# A nanobody against 7-cyano-7-deazaguanine synthase

The target is 7-cyano-7-deazaguanine synthase from Pseudomonadota, possibly just one domain of it: MTESAGKKALVLFSGGQDSTVCLAWALARFAEVETVGFDYGQSHAVELDCRDEVRAGLAALDPAWAARLGPDHLIHLAELGQISDTAFT

The starting binder is a nanobody of 126 residues: QVQLVESGGGPVEAGGSLRLSCAASGRDVDRYTMAWFRQAPGKEREFLSVLFGLSDLTSIADSVKGRFTMSRDPAKITVYLQMNGLKPEDTAVYYCAARDRYDSGFFVRPEDYDDWGQGTQVTVSS

Predicted complex (target, then binder):
């Protein structure tokens, strides 16, 4: 716990079982934990809510984890497509 | 964006209890993550508790765990802070804050909340 104080982790987080285990592992070891995920443009609110529910569930398990859990970065497929188009033109 | 109005503060004797209310209004308020903070004179705002949108799961700061609980009325968009065993050091202005559950940031940092109530004064006498 103290060994990871002041360190930051960025977890690729889909809301699935494997990514949830990785997120919990990071929350146990790092002072600040951020997540990143991808929205393929066809996702509906239920899929986004699942990721948020898992994040909230982990934060509710331990006050220290609630304090460590920080920004979620959701990258939309439309943004990736726009960046790609700009880079080739 | 939500509009927030706190109520239920006031004077109370040490050992007493108060229940603070925060009425929220606006678009999609049930999706918002709600939090309670307090600010004693001359101090920074202190995180007390958070209630996560849609799930209604909560986390309580260690400094008040066992004495304070946060809840929401399922029929309303009102959140509560139940405060028991109040001490003179609990004297502060208590604030309700909200942010969209998809907004980026830390749950315990005041700067990461977009919408704030006006605050309600709690004064605990010995």
């Amino acid at each position: 716990m103290t060994e990871s104080a002041g360190k930051k982790a960025l977890v690729l987080f889909s809301g699935g079982q494997d990514s949830t285990v990785c997120l919990a592992w990071a929350l146990a070891r790092f002072a600040e934990v951020e997540t990143v995920g991808f929205d393929y443009g066809q996702s509906h609110a239920v899929e986004l809510d699942c990721r948020d529910e898992v994040r909230a569930g982990l934060a509710a398990l331990d006050p220290a984890w609630a304090a460590r859990l920080g920004p979620d970065h959701l990258i939309h497929l439309a943004e990736l497509g726009q960046i790609s188009d700009t880079a080739f033109t | 964006q939500v509009q927030l109005v706190e109520s239920g503060g006031g004077p109370v004797e040490a050992g007493g209890s108060l229940r603070l209310s925060c009425a929220a209004s606006g678009r999609d308020v049930d999706r918002y993550t709600m939090a309670w903070f307090r600010q004693a004179p001359g101090k920074e705002r202190e995180f007390l508790s958070v209630l996560f949108g849609l799930s209604d799961l909560t986390s309580i700061a260690d400094s008040v765990k066992g004495r304070f609980t946060m809840s929401r009325d399922p029929a309303k968009i009102t959140v509560y802070l139940q405060m028991n065993g109040l001490k003179p050091e609990d004297t502060a202005v208590y604030y309700c804050a909200a942010r969209d559950r998809y907004d980026s940031g830390f749950f315990v940092r005041p700067e990461d909340y977009d919408d704030w109530g006006q605050g309600t004064q709690v004064t605990v006498s010995s």

The site on the target includes an acidic helical stretch around Asp49 and Asp52, a helical patch of Ala56, Ala59 and Ala60, the segment from Ala67 to Asp72, and the strand bearing Glu32 and Glu34. The nanobody meets it mainly through its CDR2 and CDR3 loops. Residues are numbered sequentially along each chain, without an antibody numbering scheme.

However reasonable they look, all the structures and binding effects here are computed, not measured. Each step mutates the nanobody and compares it with the baseline, the best design up to that point.

## CDR3 and CDR2 across the site

Step 1. What does Y102S, in CDR3, do to the starting design?

Result: It is predicted to improve binding and becomes the baseline. Tyr102 packs against target Leu48 and hydrogen-bonds to Asp49, whereas serine makes no lasting contact. However, the nanobody's Arg31 now forms a salt bridge with target Asp49, and its Arg101 packs against the same residue. Removing the ring may give these arginines better access to the acid.

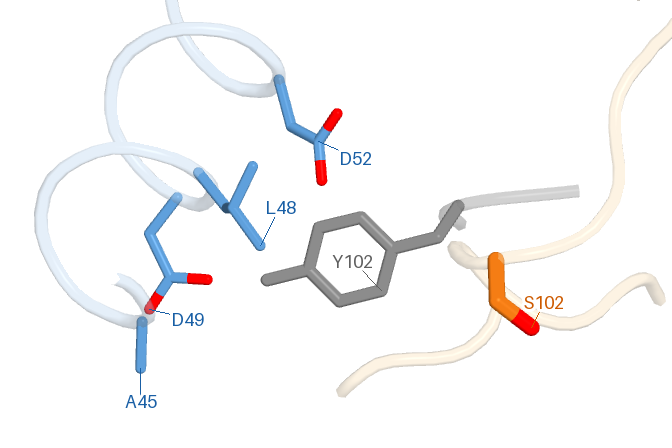
Y102S near target Leu48, Asp49 and Asp52, with the old side chain in gray, the new one in orange and target residues in blue. In every panel, a dashed line is a polar contact in that particular model; the description keeps to bonds found in a majority of the models.

Step 2. How does the design respond to F52Q in CDR2?

Result: It is far less likely to bind, by the model. Phe52 lies on target Ala56, Ala59 and Ala60, and with glutamine the nanobody cannot be placed reliably. A flexible, polar amide is probably a poor cover for this patch of methyl groups.

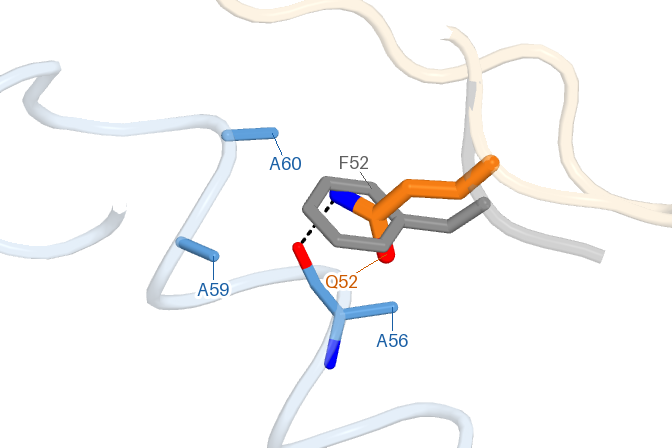
F52Q beside target Ala56, Ala59 and Ala60.

Step 3. What follows from R109N in CDR3?

Result: The mutation is expected to reduce affinity sharply. Arg109 forms a salt bridge with target Glu32, while the shorter, neutral asparagine has no stable partner. The nanobody's Arg101 also stops packing on target Asp49. Both reach and charge seem to matter at position 109.

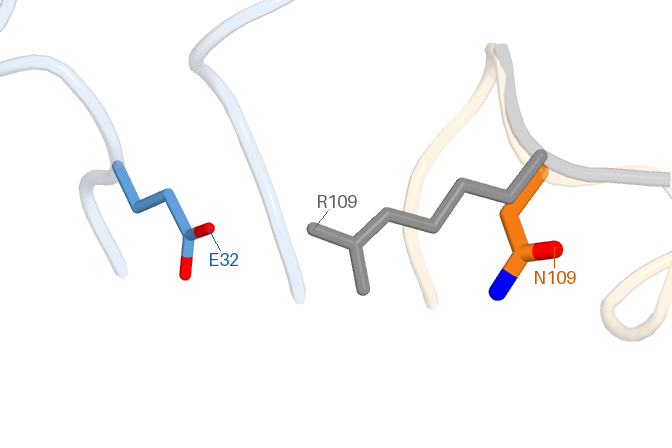
R109N and target Glu32.

Step 4. What happens with F106H, also in CDR3?

Result: It is strongly disfavored by the calculation. Phe106 packs against target Glu32 and the run from Arg68 to Pro71, and the histidine variant has no dependable binding position. Its smaller, more polar ring may fill this broad contact poorly.

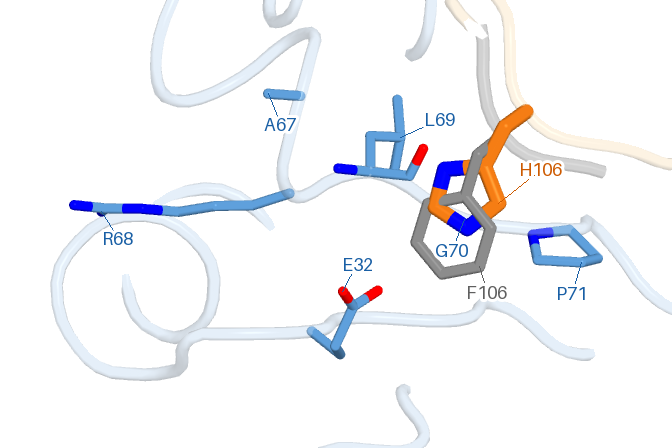
F106H with target Glu32 and Ala67 through Pro71.

Step 5. How does S59N, in CDR2, fare?

Result: The variant is expected to be a much weaker binder. Ser59 only grazes target Ala59, Pro63 and Ala66, yet asparagine leaves the complex unsettled. Such light contacts do not explain the loss, though there may be little room for a larger side chain.

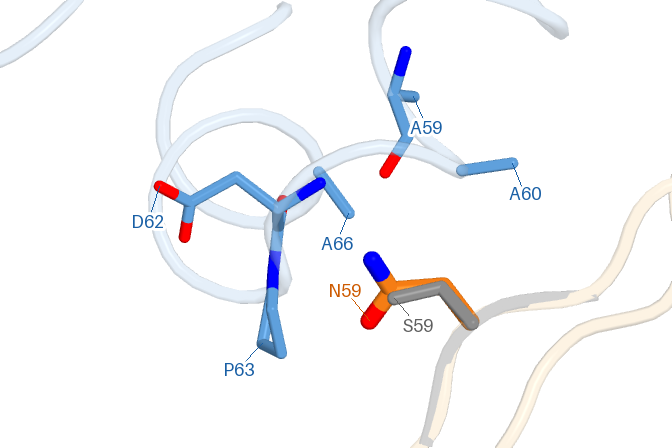
S59N, laid onto the earlier pose, near target Ala59, Pro63 and Ala66.

## CDR3 and the target's acidic residues

Step 6. What do R99Q and F106Y do together in CDR3?

Result: The pair is expected to enhance affinity, and both enter the baseline. Tyr106 keeps the phenylalanine's packing and adds hydrogen bonds to target Glu32 and Glu34, although the nanobody's Arg101 no longer packs on target Asp49. Position 99 has no lasting target contact either way. The hydroxyl offers a plausible explanation, but neither mutation is tested alone.

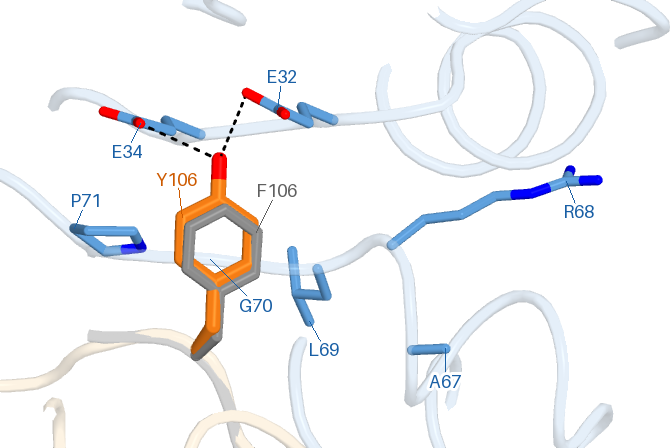
F106Y with target Glu32, Glu34 and Ala67 through Pro71.

Step 7. What comes of combining R101H, F107R and R109K in CDR3?

Result: The combination is predicted to impair binding severely, and no reliable complex emerges. In the baseline, Arg101 forms salt bridges with target Asp49 and Asp52, Phe107 packs on target Leu69, and Arg109 pairs with target Glu32. A charge beside the leucine or lysine's shorter reach could be costly, but the effects cannot be separated here.

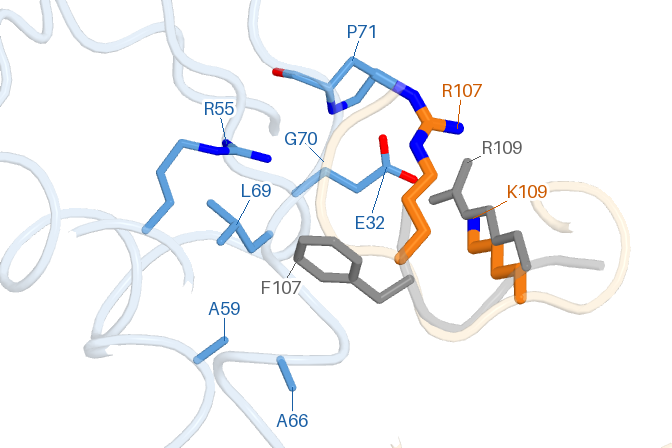
F107R and R109K near target Glu32, Arg55 and Leu69.

Step 8. What is the effect of Y106R?

Result: The calculation disfavors it heavily. Arg106 forms a salt bridge with target Glu32 but gives up the tyrosine's hydrogen bond to Glu34 and its packing from Arg68 to Pro71. The nanobody's Arg109 loses its own bridge to that same Glu32, while Phe107 gains contact with target Ala59. The new charge apparently just displaces an existing one, at the cost of the ring's packing.

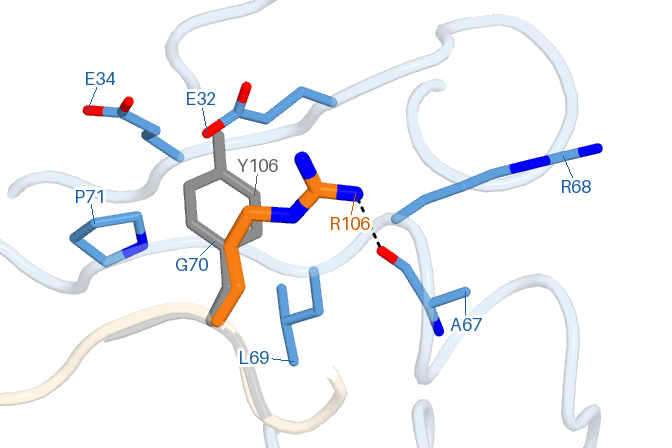
Y106R with target Glu32, Glu34 and Arg68 through Pro71.

Step 9. How do R101S and F107G perform as a pair?

Result: By the model, this design is much less likely to bind, and its position on the target is uncertain. Serine lacks the charge that ties Arg101 to target Asp49 and Asp52, and glycine has no side chain to lay on target Leu69. Either loss could be responsible.

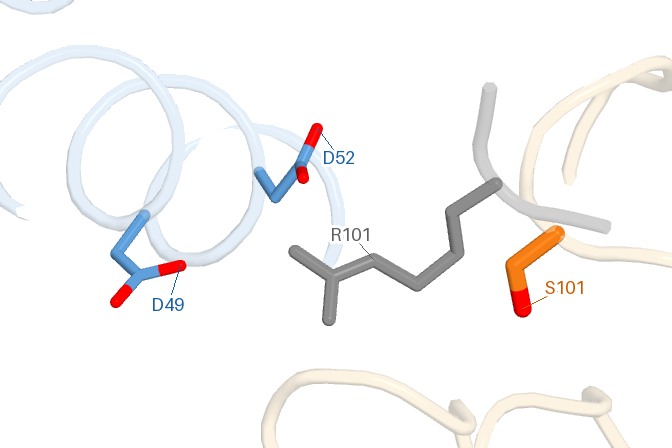
R101S beside target Asp49 and Asp52.

## Around the target's Asp49 and its Leu69–Pro71 loop

Step 10. What does L54G do in CDR2?

Result: A large drop in affinity is expected. Leu54 packs on target Asp49, and glycine loses that contact. The nanobody shifts on the target, and its Arg31 loses the salt bridge to that aspartate. A side chain here may help seat CDR2, or glycine may make the loop too flexible.

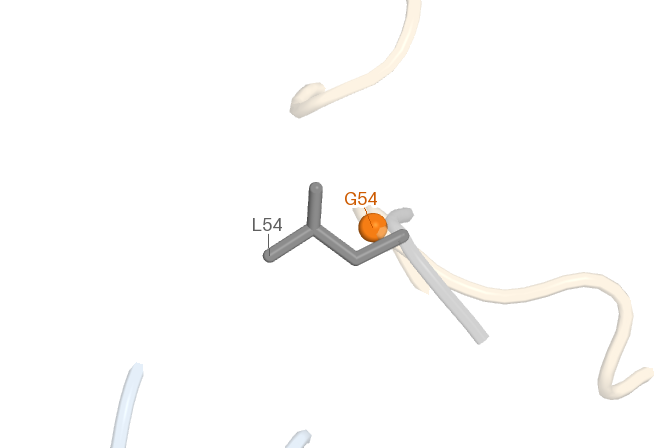
L54G with the old binder laid onto the new pose, and no target residue close enough to draw.

Step 11. How is G105F, in CDR3, received?

Result: It is predicted to impair binding greatly. Gly105 sits lightly against target Leu69, Gly70 and Pro71, and phenylalanine yields no convincing arrangement. The backbone probably passes too close to the target to fit a ring, or needs a shape that glycine allows.

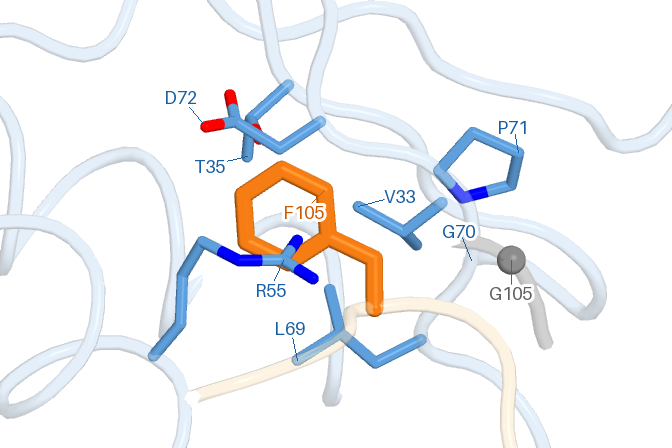
G105F, laid onto the earlier pose, near target Arg55 and Leu69 through Asp72.

Step 12. What about L54R in CDR2?

Result: Predicted binding is essentially unchanged, and the baseline keeps leucine. Arg54 only brushes target Asp49, forming no salt bridge. The nanobody's Arg31 loses its bridge to that residue, while Leu57 gains packing on target Ala56. Since this variant also lacks the Arg31 bridge, that loss alone is unlikely to explain the glycine result.

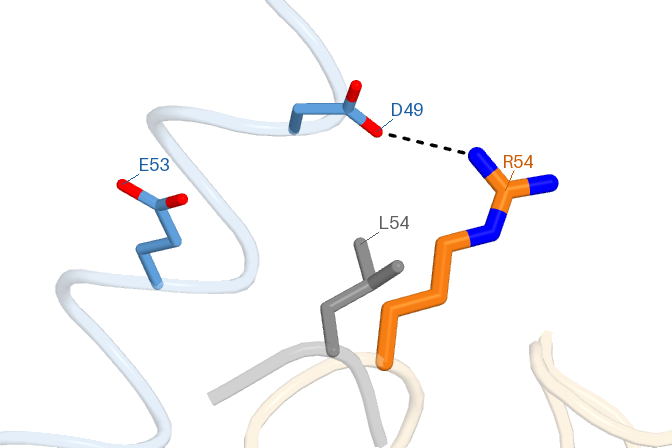
L54R beside target Asp49 and Glu53.

Step 13. What does R101H do on its own?

Result: The calculation rates it about level with the baseline, which keeps arginine. Histidine gives up the salt bridges to target Asp49 and Asp52 but still packs on Asp52 and hydrogen-bonds to it. A polar contact seems sufficient here, which points to F107R, R109K or the combination as the trouble in step 7.

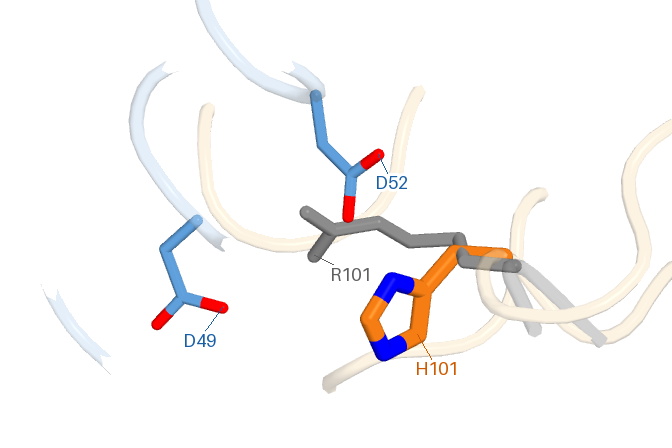
R101H beside target Asp49 and Asp52.

Step 14. What happens when L54R joins R101N and G105W?

Result: This variant is expected to be a far weaker binder, with no trustworthy placement. L54R is neutral alone, so suspicion falls on the others. Tryptophan probably crowds target Leu69 to Pro71, echoing G105F, though asparagine's shorter reach toward target Asp49 and Asp52 may contribute.

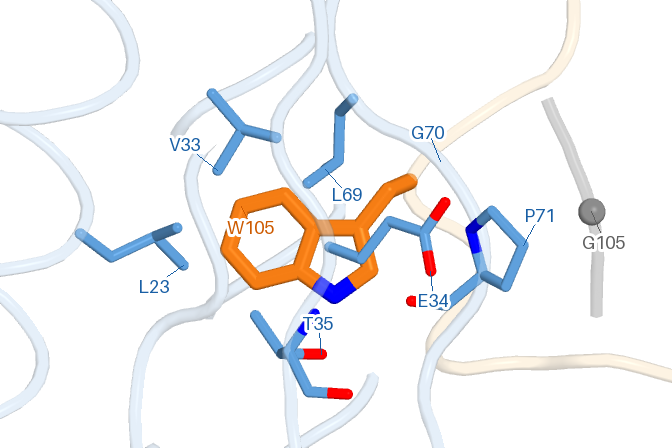
G105W, laid onto the earlier pose, near target Val33 through Thr35 and Leu69 through Pro71.

## CDR3 along the target's Ala67–Asp72 segment

Step 15. How do Q99R, S104G and F107Y fare together?

Result: They are strongly disfavored by the calculation. Ser104 hydrogen-bonds to the backbone of target Asp72, whereas glycine merely skims Pro71. Tyr107 still packs on target Leu69, and position 99 remains without a stable contact. The missing hydrogen bond is the clearest change, but the added hydroxyl or the restored arginine could share the blame.

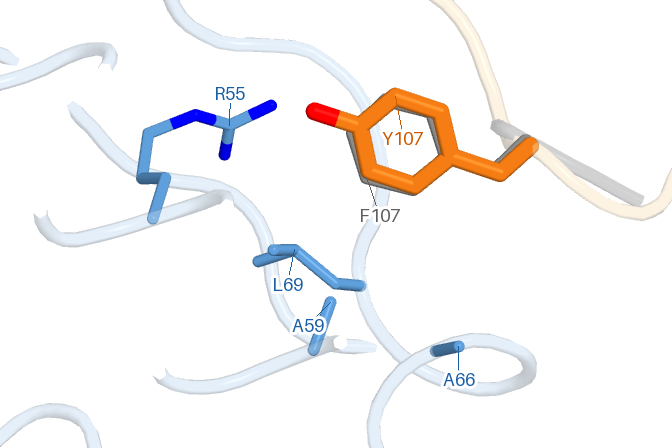
F107Y among target Arg55, Ala59, Ala66 and Leu69.

Step 16. What does F107E do alone?

Result: It is expected to reduce affinity greatly. Phe107 rests on target Leu69, and with glutamate the model finds no reliable fit. Burying a carboxylate against a leucine is probably costly. Together with the arginine, glycine and tyrosine variants, this suggests a preference for a nonpolar ring.

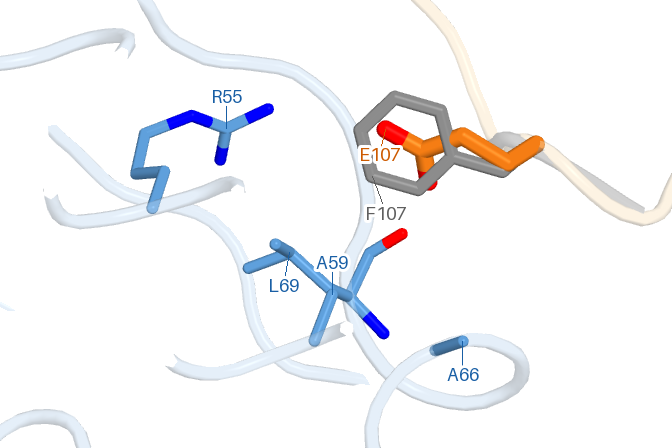
F107E among target Arg55, Ala59, Ala66 and Leu69.

Step 17. What results from T33P in CDR1 with V108T in CDR3?

Result: Binding is predicted to be badly impaired. Thr108 packs on target Ala67 just as valine does, and position 33 has no lasting contact before or after. Elsewhere, Arg101 lets go of target Asp52 and Ser104 loses its hydrogen bond to target Asp72, while Phe107 gains contact with target Ala59. Proline may distort the neighboring loops, but neither mutation is isolated.

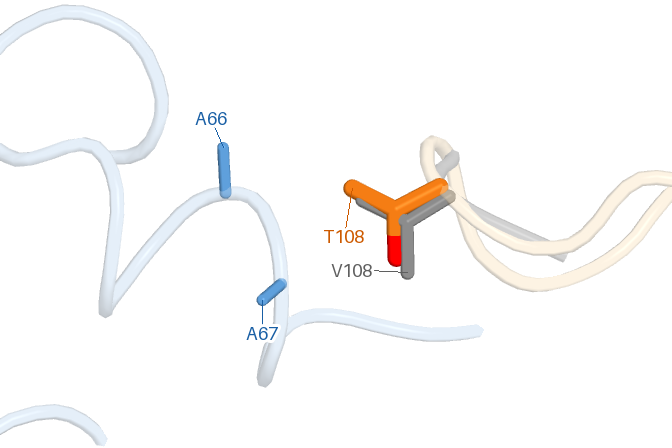
V108T beside target Ala66 and Ala67.

## CDR2 and the neighboring loops

Step 18. What do T33H, F52Y and D103N, one in each CDR, do together?

Result: The design is more likely to bind, by the model, and all three join the baseline. Tyr52 keeps the packing on target Ala56, Ala59 and Ala60, and the nanobody's Ser59 gains a hydrogen bond to the backbone of target Ala59. Positions 33 and 103 make no stable target contact in either form.

Against this, Arg31 loses its bridge to target Asp49, Arg101 its packing on target Asp52, and Tyr106 its hydrogen bond to target Glu34. Removing a negative charge near an acidic target might help, but the contacts do not single out a cause.

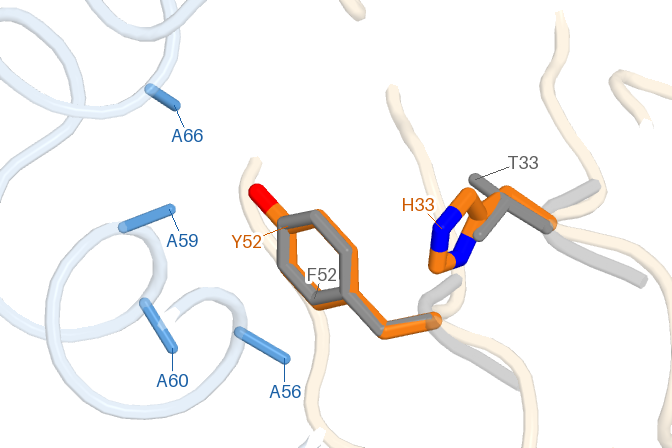
F52Y and T33H with target Ala56, Ala59, Ala60 and Ala66.

Step 19. What is the outcome of S59K, Y106L and R109K?

Result: The expected binder is much weaker, and its placement is unreliable. The mutations replace the serine bonded to target Ala59, the ring spanning target Glu32 and Arg68 to Pro71, and the arginine paired with target Glu32. Each position has proved sensitive before, so any of them could contribute.

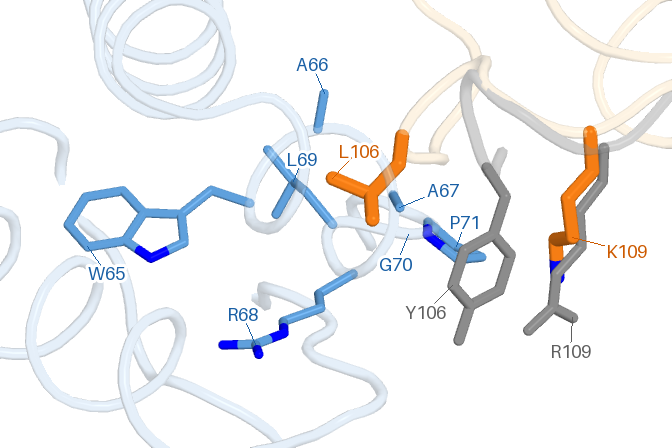
Y106L and R109K, laid onto the earlier pose, near target Trp65 through Pro71.

## The whole interface

The best design is the one from step 18, carrying T33H, F52Y, R99Q, Y102S, D103N and F106Y. It is predicted to bind far better than the starting nanobody, and its interface is modelled with confidence.

Its sequence is: QVQLVESGGGPVEAGGSLRLSCAASGRDVDRYHMAWFRQAPGKEREFLSVLYGLSDLTSIADSVKGRFTMSRDPAKITVYLQMNGLKPEDTAVYYCAAQDRSNSGYFVRPEDYDDWGQGTQVTVSS

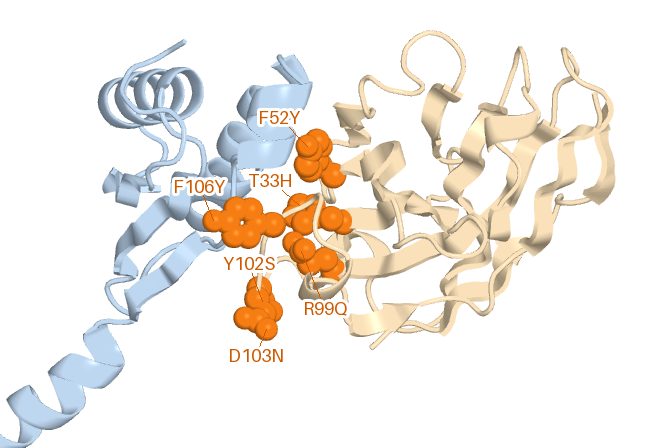
The final complex, with the target in pale blue, the nanobody in pale orange and the side chains that differ from the start as orange spheres.

What does this target want from a binder? The predictions favor aromatic rings on its flat and nonpolar surfaces: tyrosine or phenylalanine at nanobody position 52 over the alanine patch, phenylalanine at 107 on target Leu69, and a six-membered ring at 106 along target Arg68 to Pro71. Tyrosine there also reaches target Glu32.

For the acidic residues, they favor Arg109 opposite target Glu32, and arginine or histidine at 101 opposite target Asp52. Where the chains approach closely, they favor small residues: Gly105, Ser59 and probably Ser104, with both serines bonding to target backbone. Position 54 accepts leucine or arginine, and serine is preferred to tyrosine at 102. Packing by Leu57 on target Ala60, Val108 on target Ala67 and framework Asp62 on target Pro63 completes the interface.

The predictions argue against glutamine, histidine or charged side chains in place of the rings they were tried at, against bulk at 59 or 105, and against glycine at 54 or a short, neutral residue at 109. They also caution against trading broad packing for a salt bridge to an acid that already has a partner.